# Reshaping an antibody against a plasmid mobilization protein

An exposed methionine sat among charged side chains on a helical face of the target, a plasmid mobilization protein from Actinomycetes.

Target sequence: MSVRLGDDEIAELRSAAELAGLRLSGYIAEAALAAARNTRPPMHDPLRDCLMEVLSAETQLRRVGGNLNQAVAALHATGTAPAWLEHALGATMRVVARVDETIDALGRHIDRADRRRQRDRRPPST

Starting antibody Fv: VH: QVQLVESGGGLIQPGGSLRLSCAVSGFEVDEARMTWVRQAPGKGLEWVSVIRQSRRIFYADSVVGRFTISRDNSKNTLYLQMNSLRAEDTAVYYCASGDPGNPLIFGFAYWGQGTLVTVSS VL: DIQMTQSPSTLSASVGDRVTITCRASQSVYDFLAWYQQKPGKAPKLLIYDAKKLQSGVPSRFSGSGSGTEFTLTISSLQPDDFATYYCQQSLGGYPWTFGQGTKVDIK

Here is the predicted structure of the unmutated complex.
């Protein structure tokens, strides 16, 4: 069985799998089953749920920015694109970059918390 | 006080494998975007791969499926596992980082001195 | 992928000259552009980020200008330490973050 996915979609799923502590194939299987059962996909804590929502929003903003950049290129080819539009798109891309760094900060915080929990665990007595 | 030191380069036959290491000192390896950049002899710089602070990973099309970037926070070390090596992978490989104190500086603020990988029969 | 093209590929200049290097992007990268200096046998060094901002410790004779698709690195008065190869690099969100092919500044 195979599924066709774009590069952005694969990257999004790899990120979700890593945050859930699963291999990509394991995450996809559990998420698909959760959807079929009308239950939540595999997640370890609420911060990971929040990070996944922010990452999804960033992905959508990046697609919008790409589409707008192509539209501006088309306006240049057929006429004059206003300078304010280029400036507004630049400011928008700066906001996306800041969101991206916030995602990195949150993800690093989560990763460090996970490593501390793993170090603090007592081995099972069984 | 920041220092990046690459190792693991050498001579390898086509189809072979090597693992490059980048020892990081002066900051924790998860505090900055960590990047591999390569430079073929007498040629320009080519971006290869990044692992972001959140562990998000991206590759150049020329290496995807063959190279694997990773990091080990306990050893404060970045890695590049290179498989199925080709002659065109011959280059000096640099470890480069963003600024751990200001992640909104997107340039590569720190660089190692590089390690040479030669892929030749 | 965003292609970055530098001109000239090489130039010869004397100490004291004003040197200008141009970088063009195949699509707008807004102000997400960096400049690097590289000397033979050494790693690159960051000079300019965000098109115009001088990295800490870089002499003020270096400056960057431009936005969108066309960028310029200027050395106002060339010093002996400035003979090197210079690279531009875009860092617009999404990957790869691509480099120009380089501009070598040689002594005349």

All structures were predicted, and effects on binding were computed from them rather than measured. Antibody residues are marked heavy or light and numbered sequentially along each chain; unmarked residues belong to the target.

Initially, light Tyr30, Phe32 and Leu92 surrounded that methionine, Met93. Farther along the helix, heavy Arg52 and Arg56 paired with the target's Asp100 and Asp104.

## Light D31L and F32L

With light D31L and F32L, computed binding went down sharply, and no reliable complex emerged. Light Asp31 had formed a salt bridge with Arg94, while light Phe32 lay against Met93, Arg94 and Ala97. Leucine offered neither charge nor ring, but the losses could not be separated.

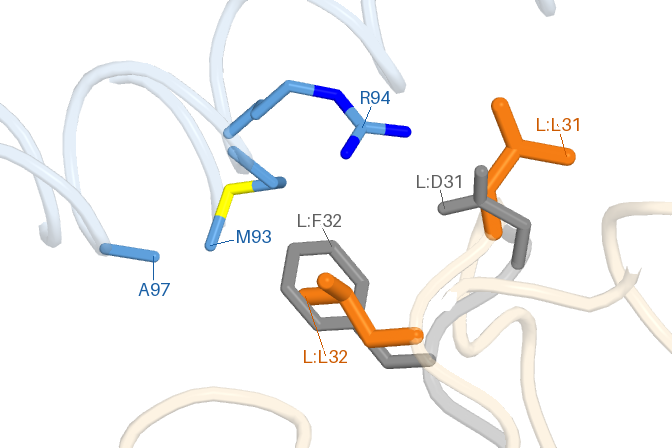
Light D31L and F32L near Met93, Arg94 and Ala97, with old side chains gray, new ones orange and target residues blue. These views use one predicted model apiece and draw its polar contacts as dashes; a bond that most other predictions lack is treated as absent in the text.

## Light S28K and F32Y

Light S28K with F32Y underperformed badly in silico, leaving the binding mode uncertain. Light Ser28 had only grazed Asn69 and Glu86. Either the long lysine or the hydroxyl added to the ring beside Met93 may have been hard to accommodate.

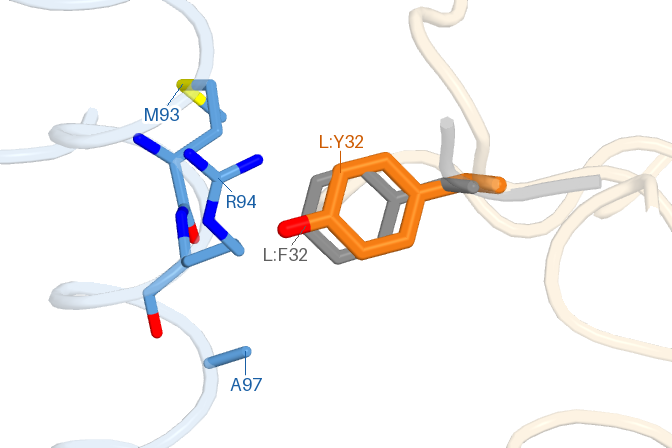
Light F32Y beside Met93, Arg94 and Ala97.

## Light D31E and G93E

Light D31E and G93E were predicted to weaken binding greatly. Light Glu31 kept the Arg94 salt bridge. Light Glu93 gained a backbone hydrogen bond to Arg62 and touched Ala97, but brought negative charge near Asp100 and Glu101, suggesting repulsion.

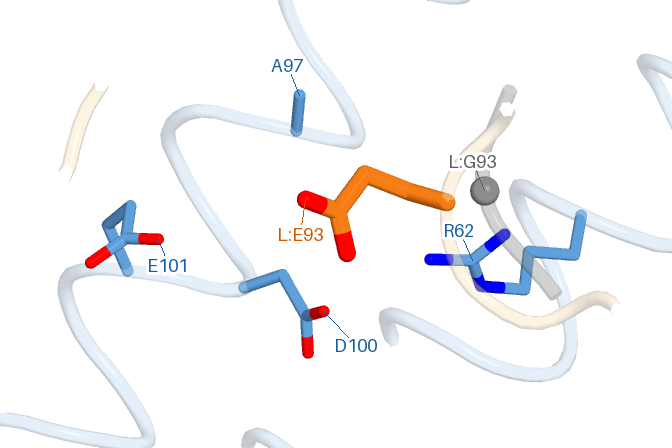
Light G93E among Arg62, Ala97, Asp100 and Glu101.

## Heavy R55K, light S28L and F32L

Computed binding fell with heavy R55K plus light S28L and F32L. Heavy Lys55 preserved the Asp111 salt bridge, and light Leu28 reached Asn69 and Val72. Light Leu32, however, lost the ring's packing and only brushed Arg94, possibly outweighing those gains.

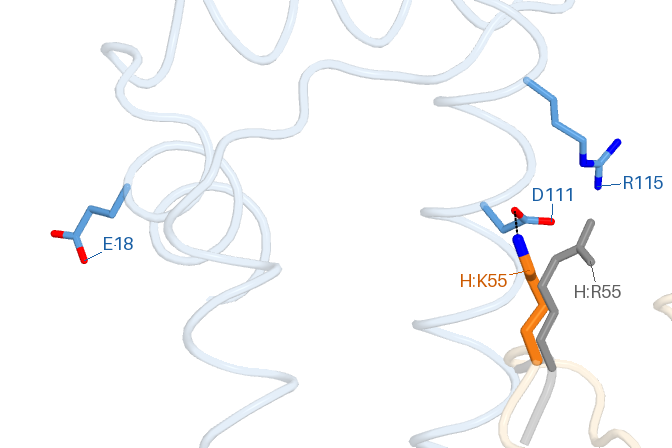
Heavy R55K near Asp111 and Arg115.

## Heavy G98H and F106Y

Heavy G98H and F106Y left computed binding about level, so the parent sequence stayed. Neither residue at heavy position 98 steadily touched the target. Heavy Tyr106 kept phenylalanine's contact with Ala97 but not with Glu101.

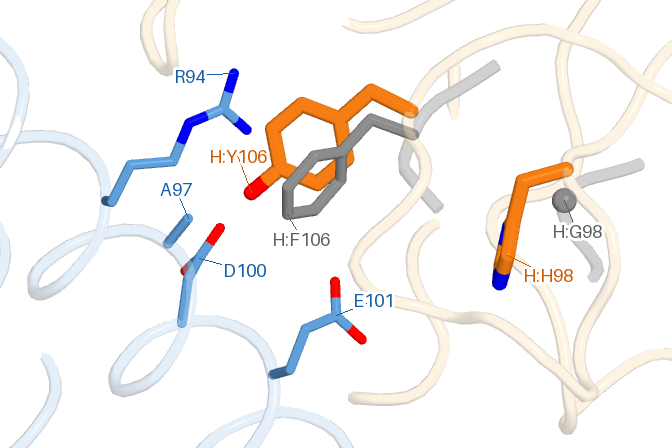
Heavy F106Y and G98H with the target's Ala97 and Glu101.

## Heavy D30W and R56H

The candidate with heavy D30W and R56H roughly matched the parent sequence in silico and was not kept. Heavy Trp30 traded salt bridges to Arg112 and Arg115 for packing along Arg108, Asp111 and Arg112. Heavy His56 gave up the bridges to Asp100 and Asp104. New contacts, including heavy Glu28 pairing with Arg115, may have compensated.

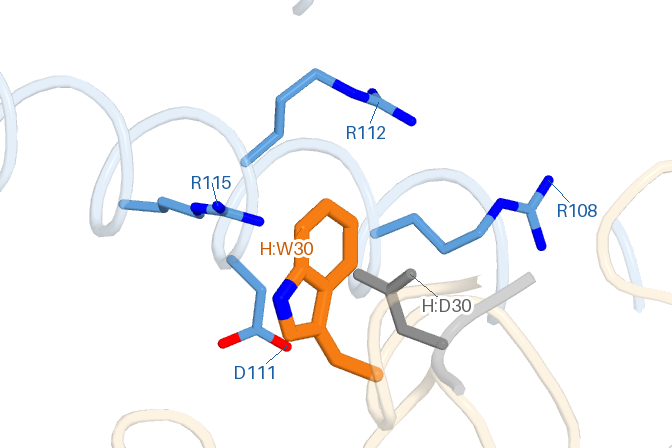
Heavy D30W beside Arg108, Asp111, Arg112 and Arg115.

## Light Y30S and F32G

Light Y30S and F32G made little difference to predicted binding and were set aside. Light Ser30 retained only the Met93 contact, and light Gly32 scarcely reached Arg94. The contacts did not clearly explain why removing these rings was tolerated, although heavy Ser54 and Arg56 gained packing against the target's Ile103.

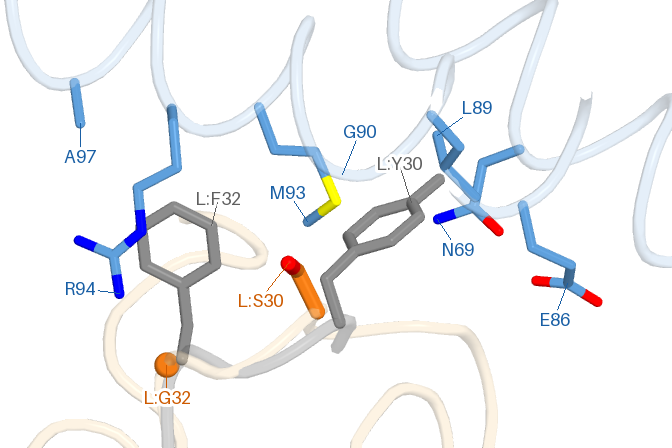
Light Y30S and F32G near Asn69, Met93 and Arg94.

## Heavy Q53P and light Y30I

Heavy Q53P and light Y30I were predicted to strengthen binding, and this candidate became the parent sequence. Heavy Pro53 stayed against Asp104 without glutamine's hydrogen bond to Glu101. Light Ile30 lost tyrosine's bond to Asn69 but still covered Leu89, Gly90 and Met93, a nonpolar patch suited to isoleucine.

Elsewhere, heavy Arg71 gained a salt bridge to Asp111, and heavy Ser54 and Arg56 settled against the target's Ile103. Proline may have steadied its loop, though neither substitution was tested alone.

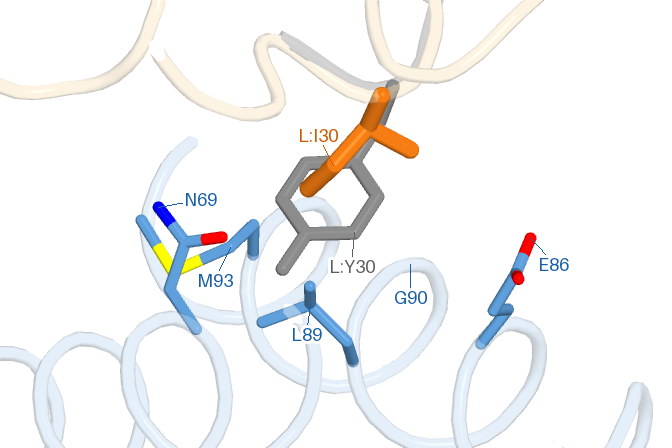
Light Y30I with Asn69, Leu89, Gly90 and Met93.

## Heavy E31P and R52S, light G94A

Computed binding dropped steeply with heavy E31P and R52S plus light G94A, and the antibody could not be placed reliably. Heavy Glu31 and light Gly94 had made only glancing contacts in the parent sequence, whereas heavy Arg52 had paired with Asp100, Glu101 and Asp104. Losing that positive charge seemed the likeliest cause.

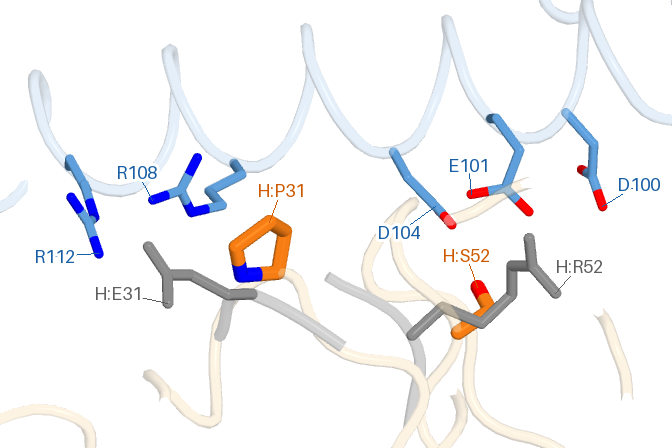
Heavy R52S and E31P, laid onto the parent sequence's pose, near Asp100, Glu101, Asp104 and Arg112.

## Heavy R55L and I57T, light Q27N

Heavy R55L and I57T with light Q27N outperformed the parent sequence in silico and were carried forward. Heavy Leu55 still rested on Asp111, giving up arginine's salt bridge but also removing a positive charge near Arg115. Relieved repulsion may have contributed, which the earlier lysine would not have offered as fully. Heavy position 57 remained without steady contact, and light position 27 still only skimmed Asn69.

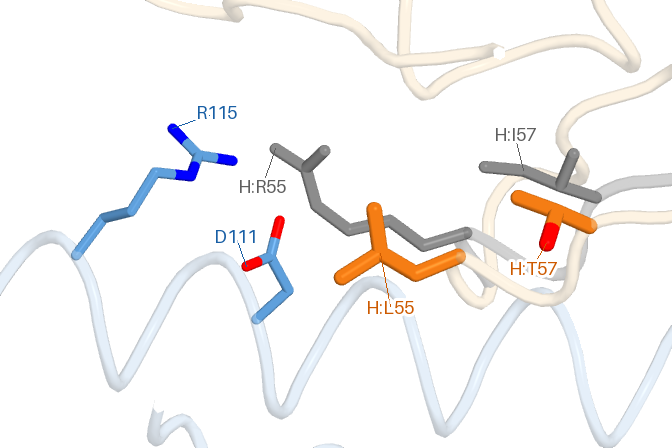
Heavy R55L and I57T with the target's Asp111 and Arg115.

## Light L92V and G94W

With light L92V and G94W, computed binding went up, and both entered the parent sequence. Where glycine had hardly reached Arg62, light Trp94 spread over Arg62, Gly65, Gly66 and Met93. Glycines leave a helix surface open to a broad ring, which plausibly outweighed the looser contact between light Val92 and Met93. Light Asn27 also gained a hydrogen bond to Asn69.

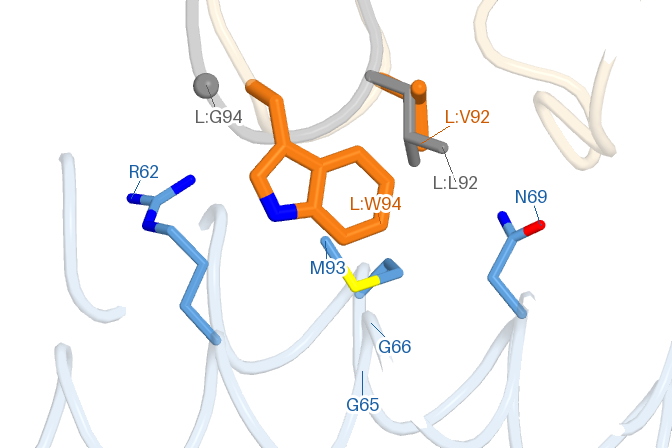
Light G94W and L92V beside Arg62, Gly65, Gly66 and Met93.

## Heavy P53R and light N27Q

Heavy P53R and light N27Q were predicted to weaken binding markedly. Heavy Arg53 added a salt bridge to Glu101, but light Gln27 lost the Asn69 hydrogen bond, heavy Ser54 left Ile103, and heavy Leu104 left Ala97. The new charge pairing apparently could not offset these disturbances.

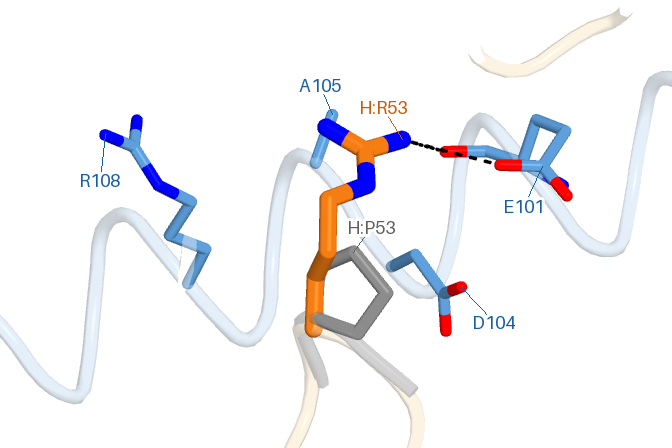
Heavy P53R near Glu101, Asp104 and Arg108.

## Heavy L104W and light G93I

The candidate carrying heavy L104W and light G93I underperformed in silico. Heavy Trp104 lost leucine's packing against Ala97 and Arg98. Light Ile93 touched Arg62, Met93, Val96 and Ala97 but lacked glycine's backbone hydrogen bond to Arg62. Either larger side chain may have fitted poorly.

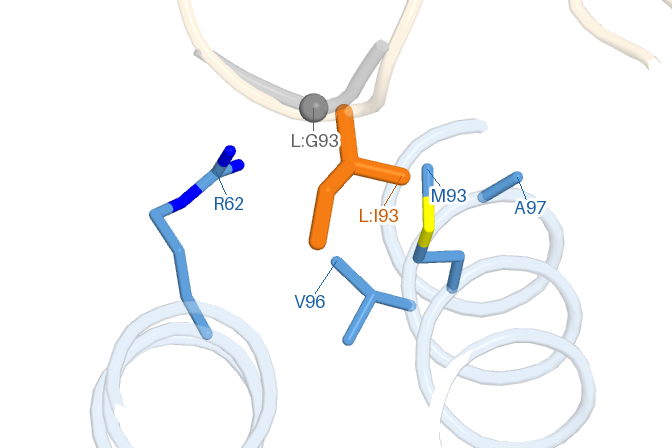
Light G93I among Arg62, Met93, Val96 and Ala97.

## Heavy P103R and light F32L

Heavy P103R with light F32L lowered computed binding. Heavy Pro103 had rested against Glu101, which arginine merely grazed, and light Leu32 lost the ring's contacts with Met93 and Arg94. Light Trp94 also slipped off Arg62, so reduced packing was a plausible explanation.

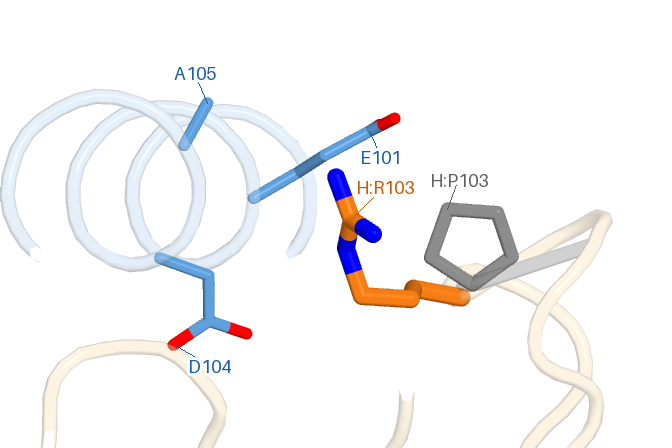
Heavy P103R beside Glu101, Asp104 and Ala105.

## Heavy P53N and light G93Y

A large fall in computed binding followed heavy P53N and light G93Y. Heavy Asn53 hydrogen-bonded to Asp104, but its loop neighbours lost their packing against Ile103 and Asp111. Light Tyr93 exchanged the Arg62 backbone bond for contact with Met93. Replacing proline and glycine may have altered both loop shapes.

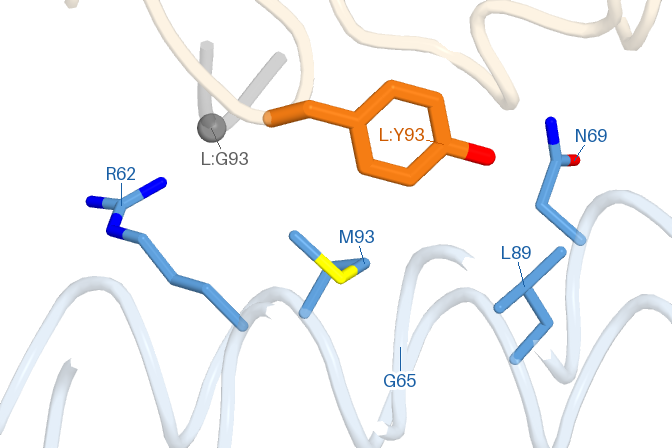
Light G93Y near Arg62, Asn69 and Met93.

## Heavy D30T and R52G

Heavy D30T and R52G underperformed severely in silico, yielding no trustworthy complex. Heavy Asp30 had paired with Arg112, and heavy Arg52 with Asp104. Because an earlier candidate had tolerated losing heavy Asp30, suspicion fell mainly on the missing arginine.

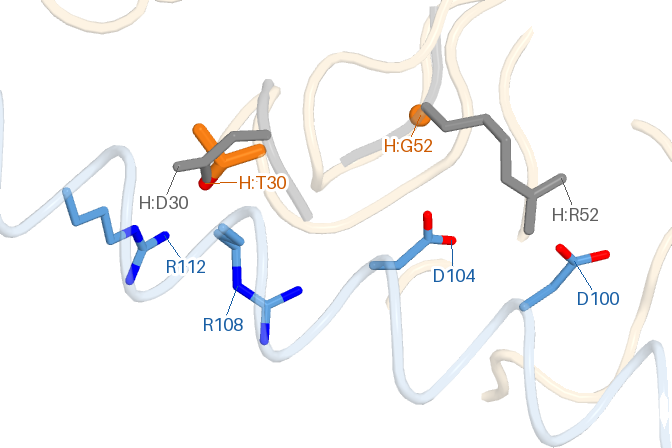
Heavy D30T and R52G, laid onto the parent sequence's pose, near Asp100, Asp104, Arg108 and Arg112.

## The resulting design

The best candidate combined heavy Q53P, R55L and I57T with light Q27N, Y30I, L92V and G94W. It far outperformed the starting antibody in silico, with a confidently predicted interface.

Final sequence: VH: QVQLVESGGGLIQPGGSLRLSCAVSGFEVDEARMTWVRQAPGKGLEWVSVIRPSLRTFYADSVVGRFTISRDNSKNTLYLQMNSLRAEDTAVYYCASGDPGNPLIFGFAYWGQGTLVTVSS VL: DIQMTQSPSTLSASVGDRVTITCRASNSVIDFLAWYQQKPGKAPKLLIYDAKKLQSGVPSRFSGSGSGTEFTLTISSLQPDDFATYYCQQSVGWYPWTFGQGTKVDIK

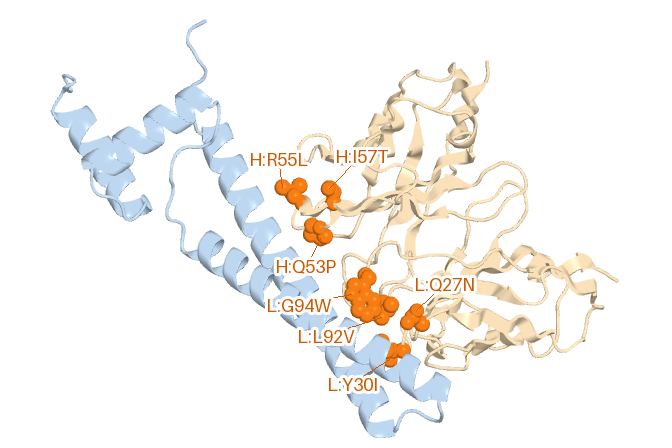
The whole final complex, with the target pale blue, the antibody pale orange and substituted side chains as orange spheres.

## What the predictions favored

On the charged stretch of the target, the predictions favored heavy Arg52, Arg56 and Arg71 facing the target's Asp100, Asp104 and Asp111, with acidic heavy positions 30 and 31 facing Arg112. Proline at heavy 53 and leucine at heavy 55 suited this surface, while heavy Pro103, Leu104 and Phe106 supplied packing between the target's Ala97 and Glu101.

Around Met93, they favored nonpolar side chains: isoleucine at light 30, phenylalanine at light 32, and tryptophan at light 94 lying over the helix glycines. Light Asp31 and Asp50 balanced the target's Arg94, and light Asn27 bonded to Asn69.

Since substitutions always came in groups, individual effects remained inferences. Still, the predictions argued against removing heavy Arg52 or Pro53, enlarging light Gly93, or placing leucine at light 32, because every candidate that did so lost computed binding.